# Trial by trial: a nanobody against a TIGR04076 family protein

The target is a TIGR04076 family protein from Chloroflexota.

Target sequence: MARFNDVEIIVDSVMKNECPRGYKVGDRWFVKGGNTPRTEICASAYNSIAPALRVLCMGGKHPWDTEDGSTLAMCPDSNVGLIFKLKKVEAE

Starting nanobody, numbered sequentially along the chain: EVQLVESGGGLVQAGGSLRLSCVASGIDSISYFMAWYRQPPGNERDWVATIHIHGTYYADSVKGRFTVSRDNAKNTLYLQMNSLEPEDTATYYCWDVRRKIWGQGTLVTVSS

Modelled complex:
């Protein structure tokens, strides 16, 4: 099988209140080789986005993904509403 | 061109119910990631509810009273609002989270 795709996790938007952990639009994490993110990420947020992330890491796409191959996922904290964009990255 | 049009707003007495609709045009199907916001008179736009492919999420102030849903055959997003309170008075907007498109809004007034 082919190796895993690298994926970038990006804070896309915040729907209600500022994130208590201080995450802001444009903050990003890099996932290499199907591993966990290379830098620390909130465990609750990661648990929420992990299924979508894994699909992209394995070279798949969700039926609802757009032409750019990215997908959106929401943090479980409904008082914050942090939205992550997950997208495959080009190899260096 | 994608457009969102809300409807179903109006005047209702406290304790009553309304169902808002948001119809998408210019696309084959409503986006998988949609939200409802509301703007009370003289206040900022505030998040109400979100629907994603895997679930629904609600602001604490509306949990148990409001239900977001979709009908893909009609390209329509719904917000069922029950047990309405005067504090729910606002213009309600649907929001396409991915495309970053607002609808025009529909006014809901809840009288005591």
């Amino acid at each position: 099988m082919a190796r895993f795709n690298d994926v970038e996790i990006i804070v896309d938007s915040v729907m209600k209140n500022e994130c208590p952990r201080g995450y802001k639009v444009g903050d990003r994490w890099f996932v290499k080789g199907g591993n966990t993110p290379r830098t620390e990420i909130c465990a609750s947020a990661y648990n929420s986005i992990a299924p979508a992330l894994r699909v992209l890491c394995m070279g798949g796409k969700h039926p609802w993904d757009t032409e750019d191959g990215s997908t959106l996922a929401m943090c479980p904290d409904s008082n914050v509403g942090l939205i992550f964009k997950l997208k495959k990255v080009e190899a260096e | 061109e994608v457009q969102l049009v809300e409807s179903g707003g109006g005047l209702v007495q406290a304790g009553g119910s309304l169902r808002l609709s948001c119809v998408a045009s210019g696309i084959d199907s409503i986006s998988y990631f949609m939200a409802w916001y509301r703007q009370p008179p003289g206040n900022e736009r505030d998040w109400v509810a979100t629907i994603h492919i895997h679930g629904t999420y609600y602001a604490d102030s509306v949990k148990g009273r409001f239900t977001v849903s979709r009908d893909n055959a009609k390209n329509t997003l719904y917000l069922q609002m029950n047990s309405l309170e005067p504090e729910d008075t606002a213009t309600y907007y649907c929001w396409d989270v991915r495309r970053k498109i607002w609808g025009q809004g529909t006014l809901v007034t809840v009288s005591s």

Every structure and outcome here is a computational prediction, not a laboratory measurement.

## Trial 1: D28→T + H52→D + R98→Y

Making D28→T + H52→D + R98→Y in the binder is predicted to weaken binding. The replacements fall in CDR1, CDR2 and CDR3, respectively, and make the binder more negative overall. Neither design docks reliably, so contacts cannot explain the difference. The starting nanobody remains the parent sequence.

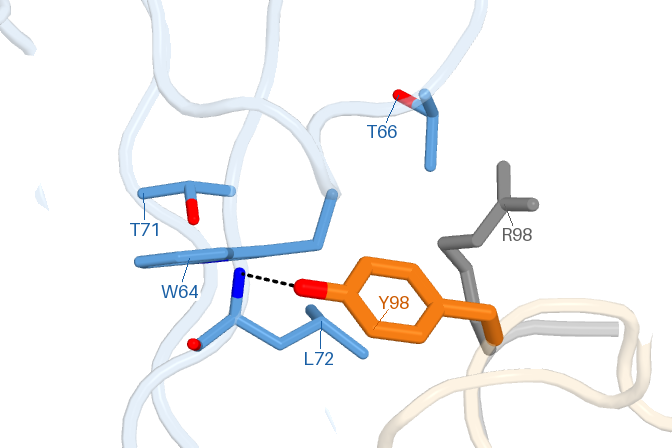
Binder R98→Y with target W64, T66, T71 and L72; close-ups show the old side chain in gray, the new one in orange and target residues in blue. Each close-up shows one of several predicted models, with close polar atoms joined by dashes; the text goes by what most predictions agree on, which may be fewer bonds.

## Trial 2: A35→F + I53→F

Assuming the binder acquires A35→F + I53→F, the complex is expected to be less stable. Both replacements add aromatic bulk, in CDR1 and CDR2. The binding position stays uncertain, leaving the cause unclear, and neither is kept.

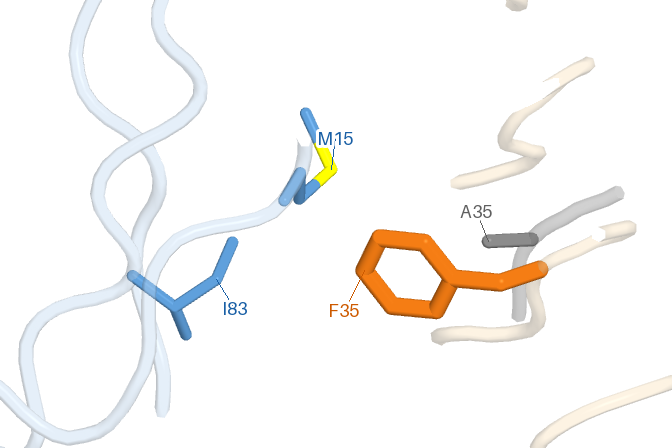
Binder A35→F with target M15 and I83.

## Trial 3: H54→L + R98→M + K100→N

If H54→L + R98→M + K100→N is introduced, the predicted verdict for binding is impairment. CDR2 gains a hydrophobic side chain and CDR3 loses two positive charges. There is still no dependable interface to interpret, and the parent sequence stands.

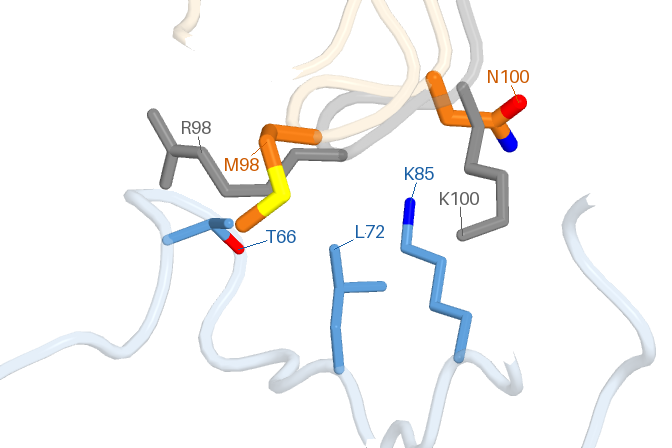
Binder R98→M + K100→N with target T66, L72 and K85, the old binder laid onto the new pose.

## Trial 4: Y32→L + F33→L + T50→I

In the presence of Y32→L + F33→L + T50→I, modelled binding appears diminished. Two CDR1 rings become leucines, and CDR2 loses a hydroxyl. Docking remains too uncertain to say why this fares worse, and the set is dropped.

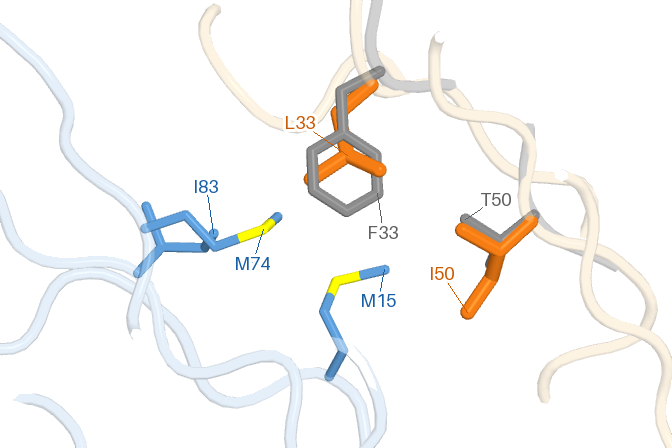
Binder F33→L + T50→I with target M15, M74 and I83, the old binder laid onto the new pose.

## Trial 5: I53→D + G55→R + Y57→M

Making I53→D + G55→R + Y57→M in CDR2 is predicted to strengthen binding. Where the parent sequence has no settled position, this variant docks in a defined way. Binder D53 rests against target W64, R55 grazes target M74, and M57 lies against target M74, P76 and S78.

Flexible, nonpolar methionine plausibly suits the target's methionine and proline, though the three replacements share the credit. This becomes the parent sequence.

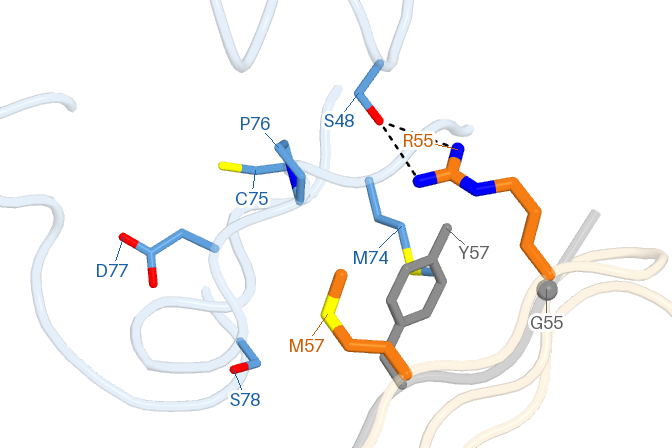
Binder Y57→M + G55→R with target S48 and M74 through S78.

## Trial 6: M57→N + R98→M + K100→Y

Assuming the binder acquires M57→N + R98→M + K100→Y, the modelled complex is much less stable. In the parent sequence, M57 covers target M74, P76 and S78. In CDR3, R98 hydrogen-bonds to the backbone of target W64 and leans on T66 and L72, while K100 forms a salt bridge with target D12.

The variant no longer docks reliably. Shortening the nonpolar side chain and removing both charges could each contribute. None is kept.

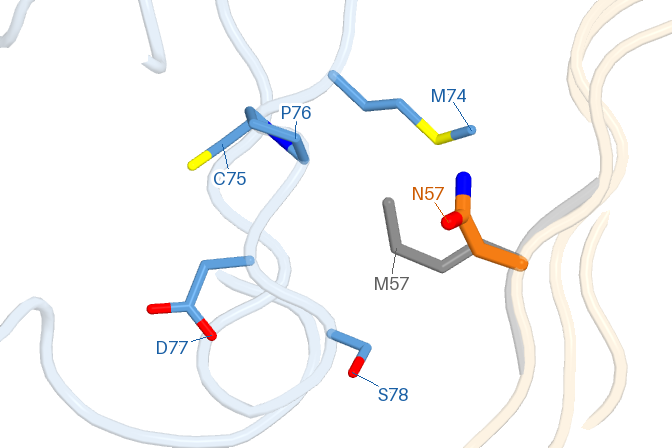
Binder M57→N with target M74 through S78, the variant laid onto the earlier design's pose.

## Trial 7: F33→Y + D53→E + A59→Q

If F33→Y + D53→E + A59→Q is introduced, the predicted verdict is severe impairment. Beforehand, binder F33 in CDR1 sits against target L72, M74 and I83. In CDR2, D53 meets target W64 and A59 brushes target K16. Afterwards, the binding position is uncertain.

All three side chains grow, and tyrosine may bring a hydroxyl into a hydrophobic patch, but the effects cannot be separated. The parent sequence is unchanged.

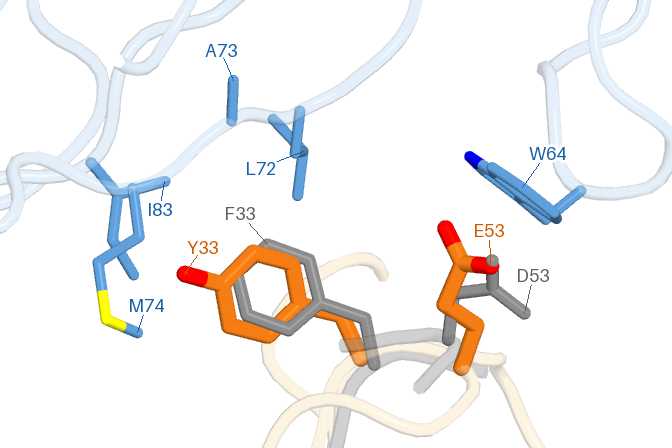
Binder F33→Y + D53→E with target W64, L72, A73, M74 and I83.

## Trial 8: F33→T

In the presence of F33→T, predicted binding appears greatly enhanced. Of the ring's partners, target L72, M74 and I83, threonine keeps only L72. Nearby, binder H52 trades a hydrogen bond to the backbone of target L72 for packing on A73. Binder R55 now lies against target M74 and hydrogen-bonds to its backbone. Binder T50 leaves target M74, and framework Y37 loses a hydrogen bond to the backbone of target M15.

This lone replacement earns the credit, although it touches less of the target itself. The likely explanation is that a smaller side chain lets CDR2 settle more favorably. T33 joins the parent sequence.

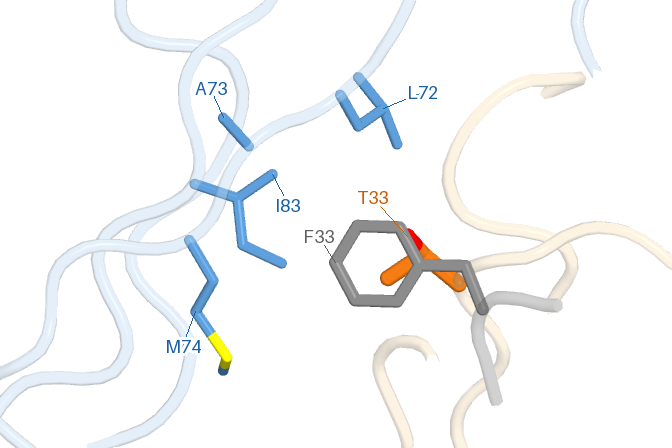
Binder F33→T with target L72, A73, M74 and I83.

## Trial 9: S29→F + I30→F + R98→N

Making S29→F + I30→F + R98→N in the binder strengthens predicted binding. CDR1 positions 29 and 30 previously make no lasting contact. Now F29 rests on target P63 and W64, whose rings suit an aromatic partner, while F30 only skims W64.

Binder R98 had a hydrogen bond to the backbone of target W64 and packed on L72. N98 keeps L72, packs on T66 and hydrogen-bonds to target T66, S70 and K85, as befits an amide that both donates and accepts. Binder T50 also gains target M15, and R99 gains T66. Either loop could drive the improvement, and all three replacements are carried forward.

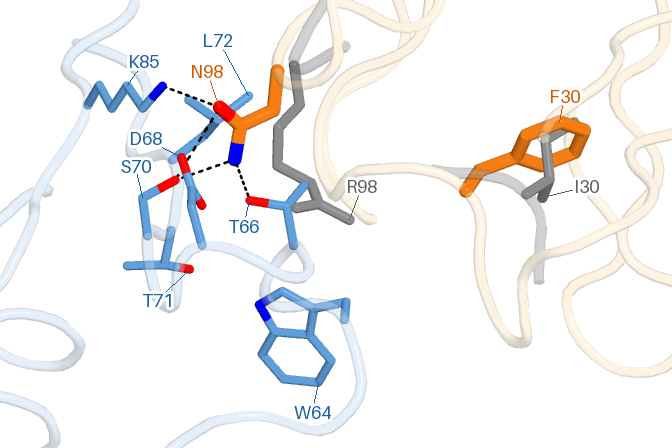
Binder R98→N + I30→F with target W64, T66, S70, L72 and K85.

## Trial 10: F29→L + R99→E

Assuming the binder acquires F29→L + R99→E, the complex is expected to be far less stable. Leucine fails to hold target P63 and W64 as F29 does. In CDR3, E99 loses arginine's salt bridge with target E67 and scarcely reaches T66. Neighboring binder N98 also lets go of target T66 and loses its hydrogen bond to S70.

Lost ring packing and a negative charge near an acidic target loop are both plausible causes. The pair is discarded.

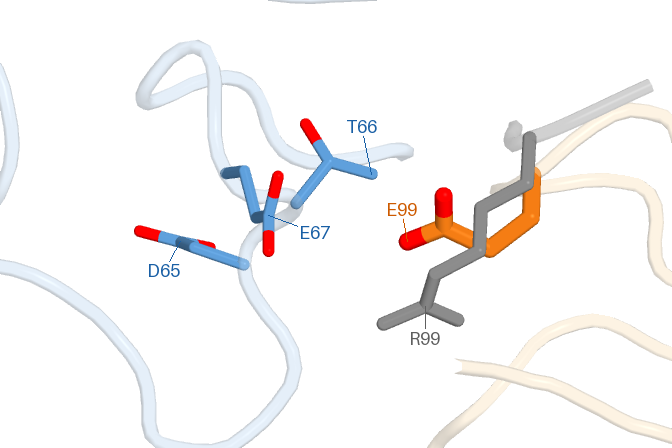
Binder R99→E with target D65, T66 and E67.

## Trial 11: F29→S + R55→N + N98→R

If F29→S + R55→N + N98→R is introduced, the computed verdict is strong impairment. S29 gives up target P63 and W64. N55 makes no lasting contact, whereas R55 packs on target M74 and P76 and hydrogen-bonds to the backbone of M74, C75 and P76.

Binder R98 keeps target S70 and L72, drops T66 and K85, and forms salt bridges with D65, E67 and D68. Elsewhere, binder V97 reaches target M15, while T50 leaves it and R99 leaves target T66. The new salt bridges apparently cannot offset the losses, and the parent sequence stays.

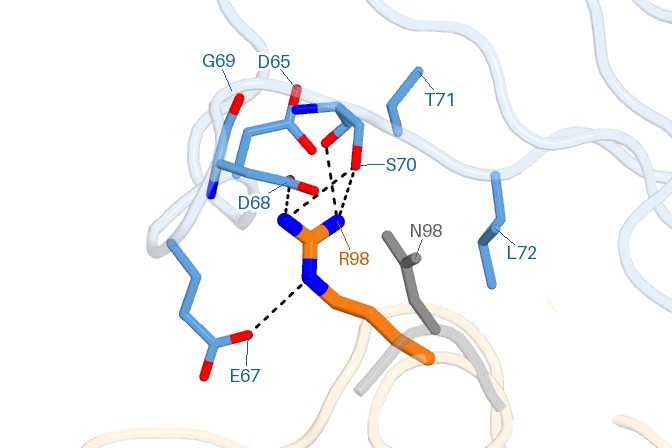
Binder N98→R with target D65, E67, D68, S70 and L72.

## Trial 12: H52→D + R55→G + N98→Q

In the presence of H52→D + R55→G + N98→Q, modelled binding appears sharply diminished. The variant has no dependable binding position. Aspartate puts a charge where binder H52 meets nonpolar target A73 and M74, and glycine removes the side chain that grips the target backbone from M74 to P76. Glutamine preserves the amide of N98 but may overshoot its partners. Any of these could matter, and none is retained.

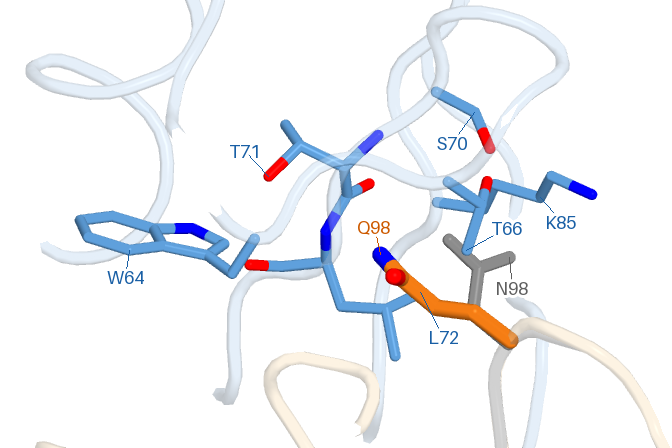
Binder N98→Q with target T66, S70, L72 and K85, the variant laid onto the earlier design's pose.

## Trial 13: F29→I + Y32→H + T50→P

Making F29→I + Y32→H + T50→P in the binder is predicted to weaken binding greatly. In the parent sequence, F29 meets target P63 and W64, Y32 also meets W64, and T50 touches target M15. The variant loses its defined placement. The altered CDR1 side chains may cover W64 poorly, or proline may distort the base of CDR2. The set is not kept.

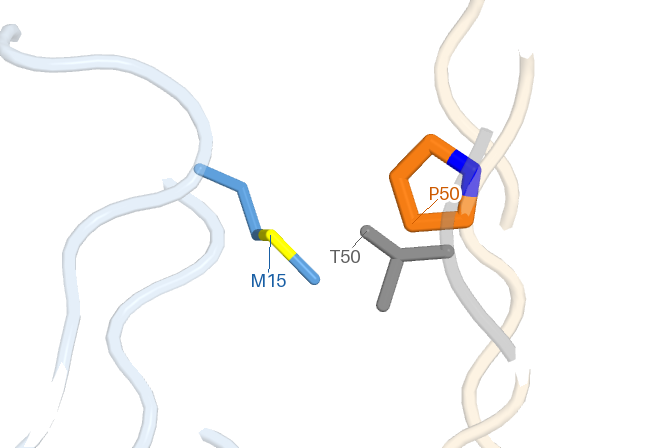
Binder T50→P with target M15.

## Trial 14: D28→E + Y32→L

Assuming the binder acquires D28→E + Y32→L, the modelled complex is more stable. Neither acid at CDR1 position 28 holds a contact, and L32 packs on target W64 as tyrosine did. Binder T33 regains packing on target L72, while N98 exchanges its hydrogen bonds to target T66 and K85 for one to the backbone of S70.

These small shifts do not clearly explain the gain. Y32→L also appeared in the weaker variant of trial 4, so its value may depend on its surroundings. Both replacements enter the parent sequence.

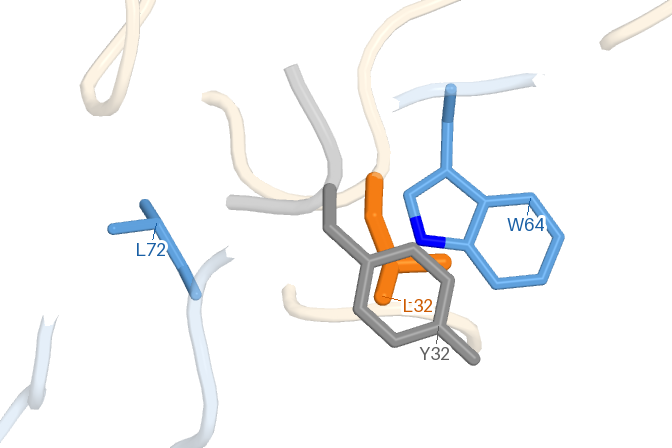
Binder Y32→L with target W64 and L72.

## Trial 15: R55→G + M57→Y

If R55→G + M57→Y is introduced, the predicted verdict is marked impairment. Both CDR2 positions revert to their starting residues, and reliable docking disappears. In the parent sequence, R55 holds the target backbone from M74 to P76, and M57 nestles among target K16, M74, S78 and G81. Even with the later gains in place, the interface seems to need one or both. The parent sequence keeps them.

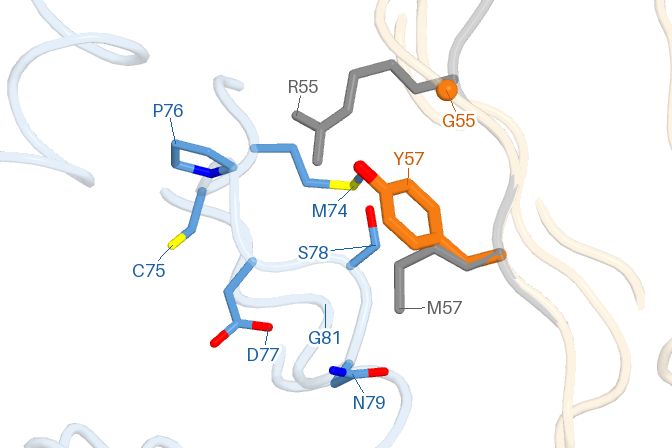
Binder M57→Y + R55→G with target M74 through N79 and G81, the variant laid onto the earlier design's pose.

## Trial 16: R55→L + M57→F

In the presence of R55→L + M57→F, computed binding appears much diminished. Leucine cannot donate arginine's side-chain hydrogen bonds and makes no lasting contact. F57 keeps target M74 and G81 and adds M15, but loses K16 and S78. Binder V97 also gains target M15, while R99 loses target T66. Hydrophobic packing seems a poor substitute for the backbone bonds, and the pair is dropped.

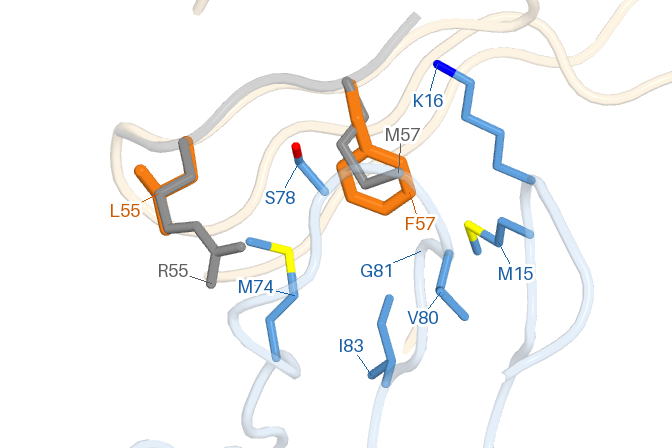
Binder M57→F + R55→L with target M15, K16, M74, S78 and G81.

## Trial 17: R55→F + M57→H

Making R55→F + M57→H in the binder greatly weakens predicted binding. F55 holds none of arginine's contacts, and H57 retains only target M74 and S78. Binder V97 picks up target M15, but N98 loses its bond to the backbone of target S70, and R99 leaves target T66. Rigid rings may fit here less well than long, flexible side chains, though the two replacements are not tested apart. Neither is kept.

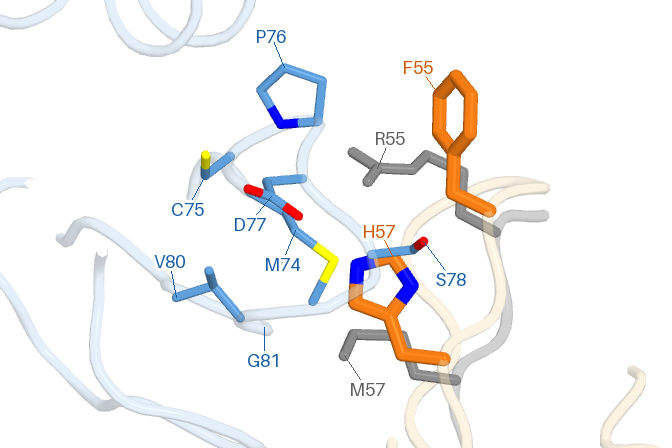
Binder M57→H + R55→F with target M74 through S78, V80 and G81.

## The final design and what the target wants

The best design comes from trial 14 and is predicted to bind far better than the start, with a confidently modelled interface. It carries D28→E + S29→F + I30→F + Y32→L + F33→T + I53→D + G55→R + Y57→M + R98→N.

Final sequence: EVQLVESGGGLVQAGGSLRLSCVASGIEFFSLTMAWYRQPPGNERDWVATIHDHRTMYADSVKGRFTVSRDNAKNTLYLQMNSLEPEDTATYYCWDVNRKIWGQGTLVTVSS

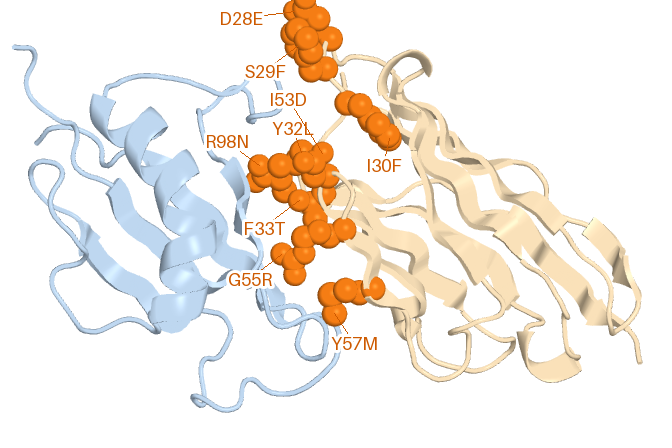
The whole final complex, with the target in pale blue, the binder in pale orange and side chains that differ from the start as orange spheres.

In CDR2, the predictions favor a long hydrogen-bond donor, R55, for the target backbone from M74 to P76. Beside it, flexible, nonpolar M57 fits among target K16, M74, S78 and G81, while H52 covers target A73 and M74.

In CDR1, they favor aromatic F29 against target P63, nonpolar L32 against target W64 and small T33 against target L72. The preference for threonine over phenylalanine at 33 is the only one isolated by a single replacement.

In CDR3, they favor compact, polar N98 bonding to target S70, R99 beside the acidic loop around target T66, and positive K100 paired with target D12. Unchanged residues complete the interface: binder Y37, W47 and T50 pack on target M15, and V97 on target L72. Target K16 meets binder W47, the backbone of Y58 and the negative charge of D60.

The predictions argue against a ring at binder position 33. With less certainty, since these replacements come in groups, they also disfavor giving up F29, R55 or M57, placing an acid at 52 or 99, or putting proline at 50.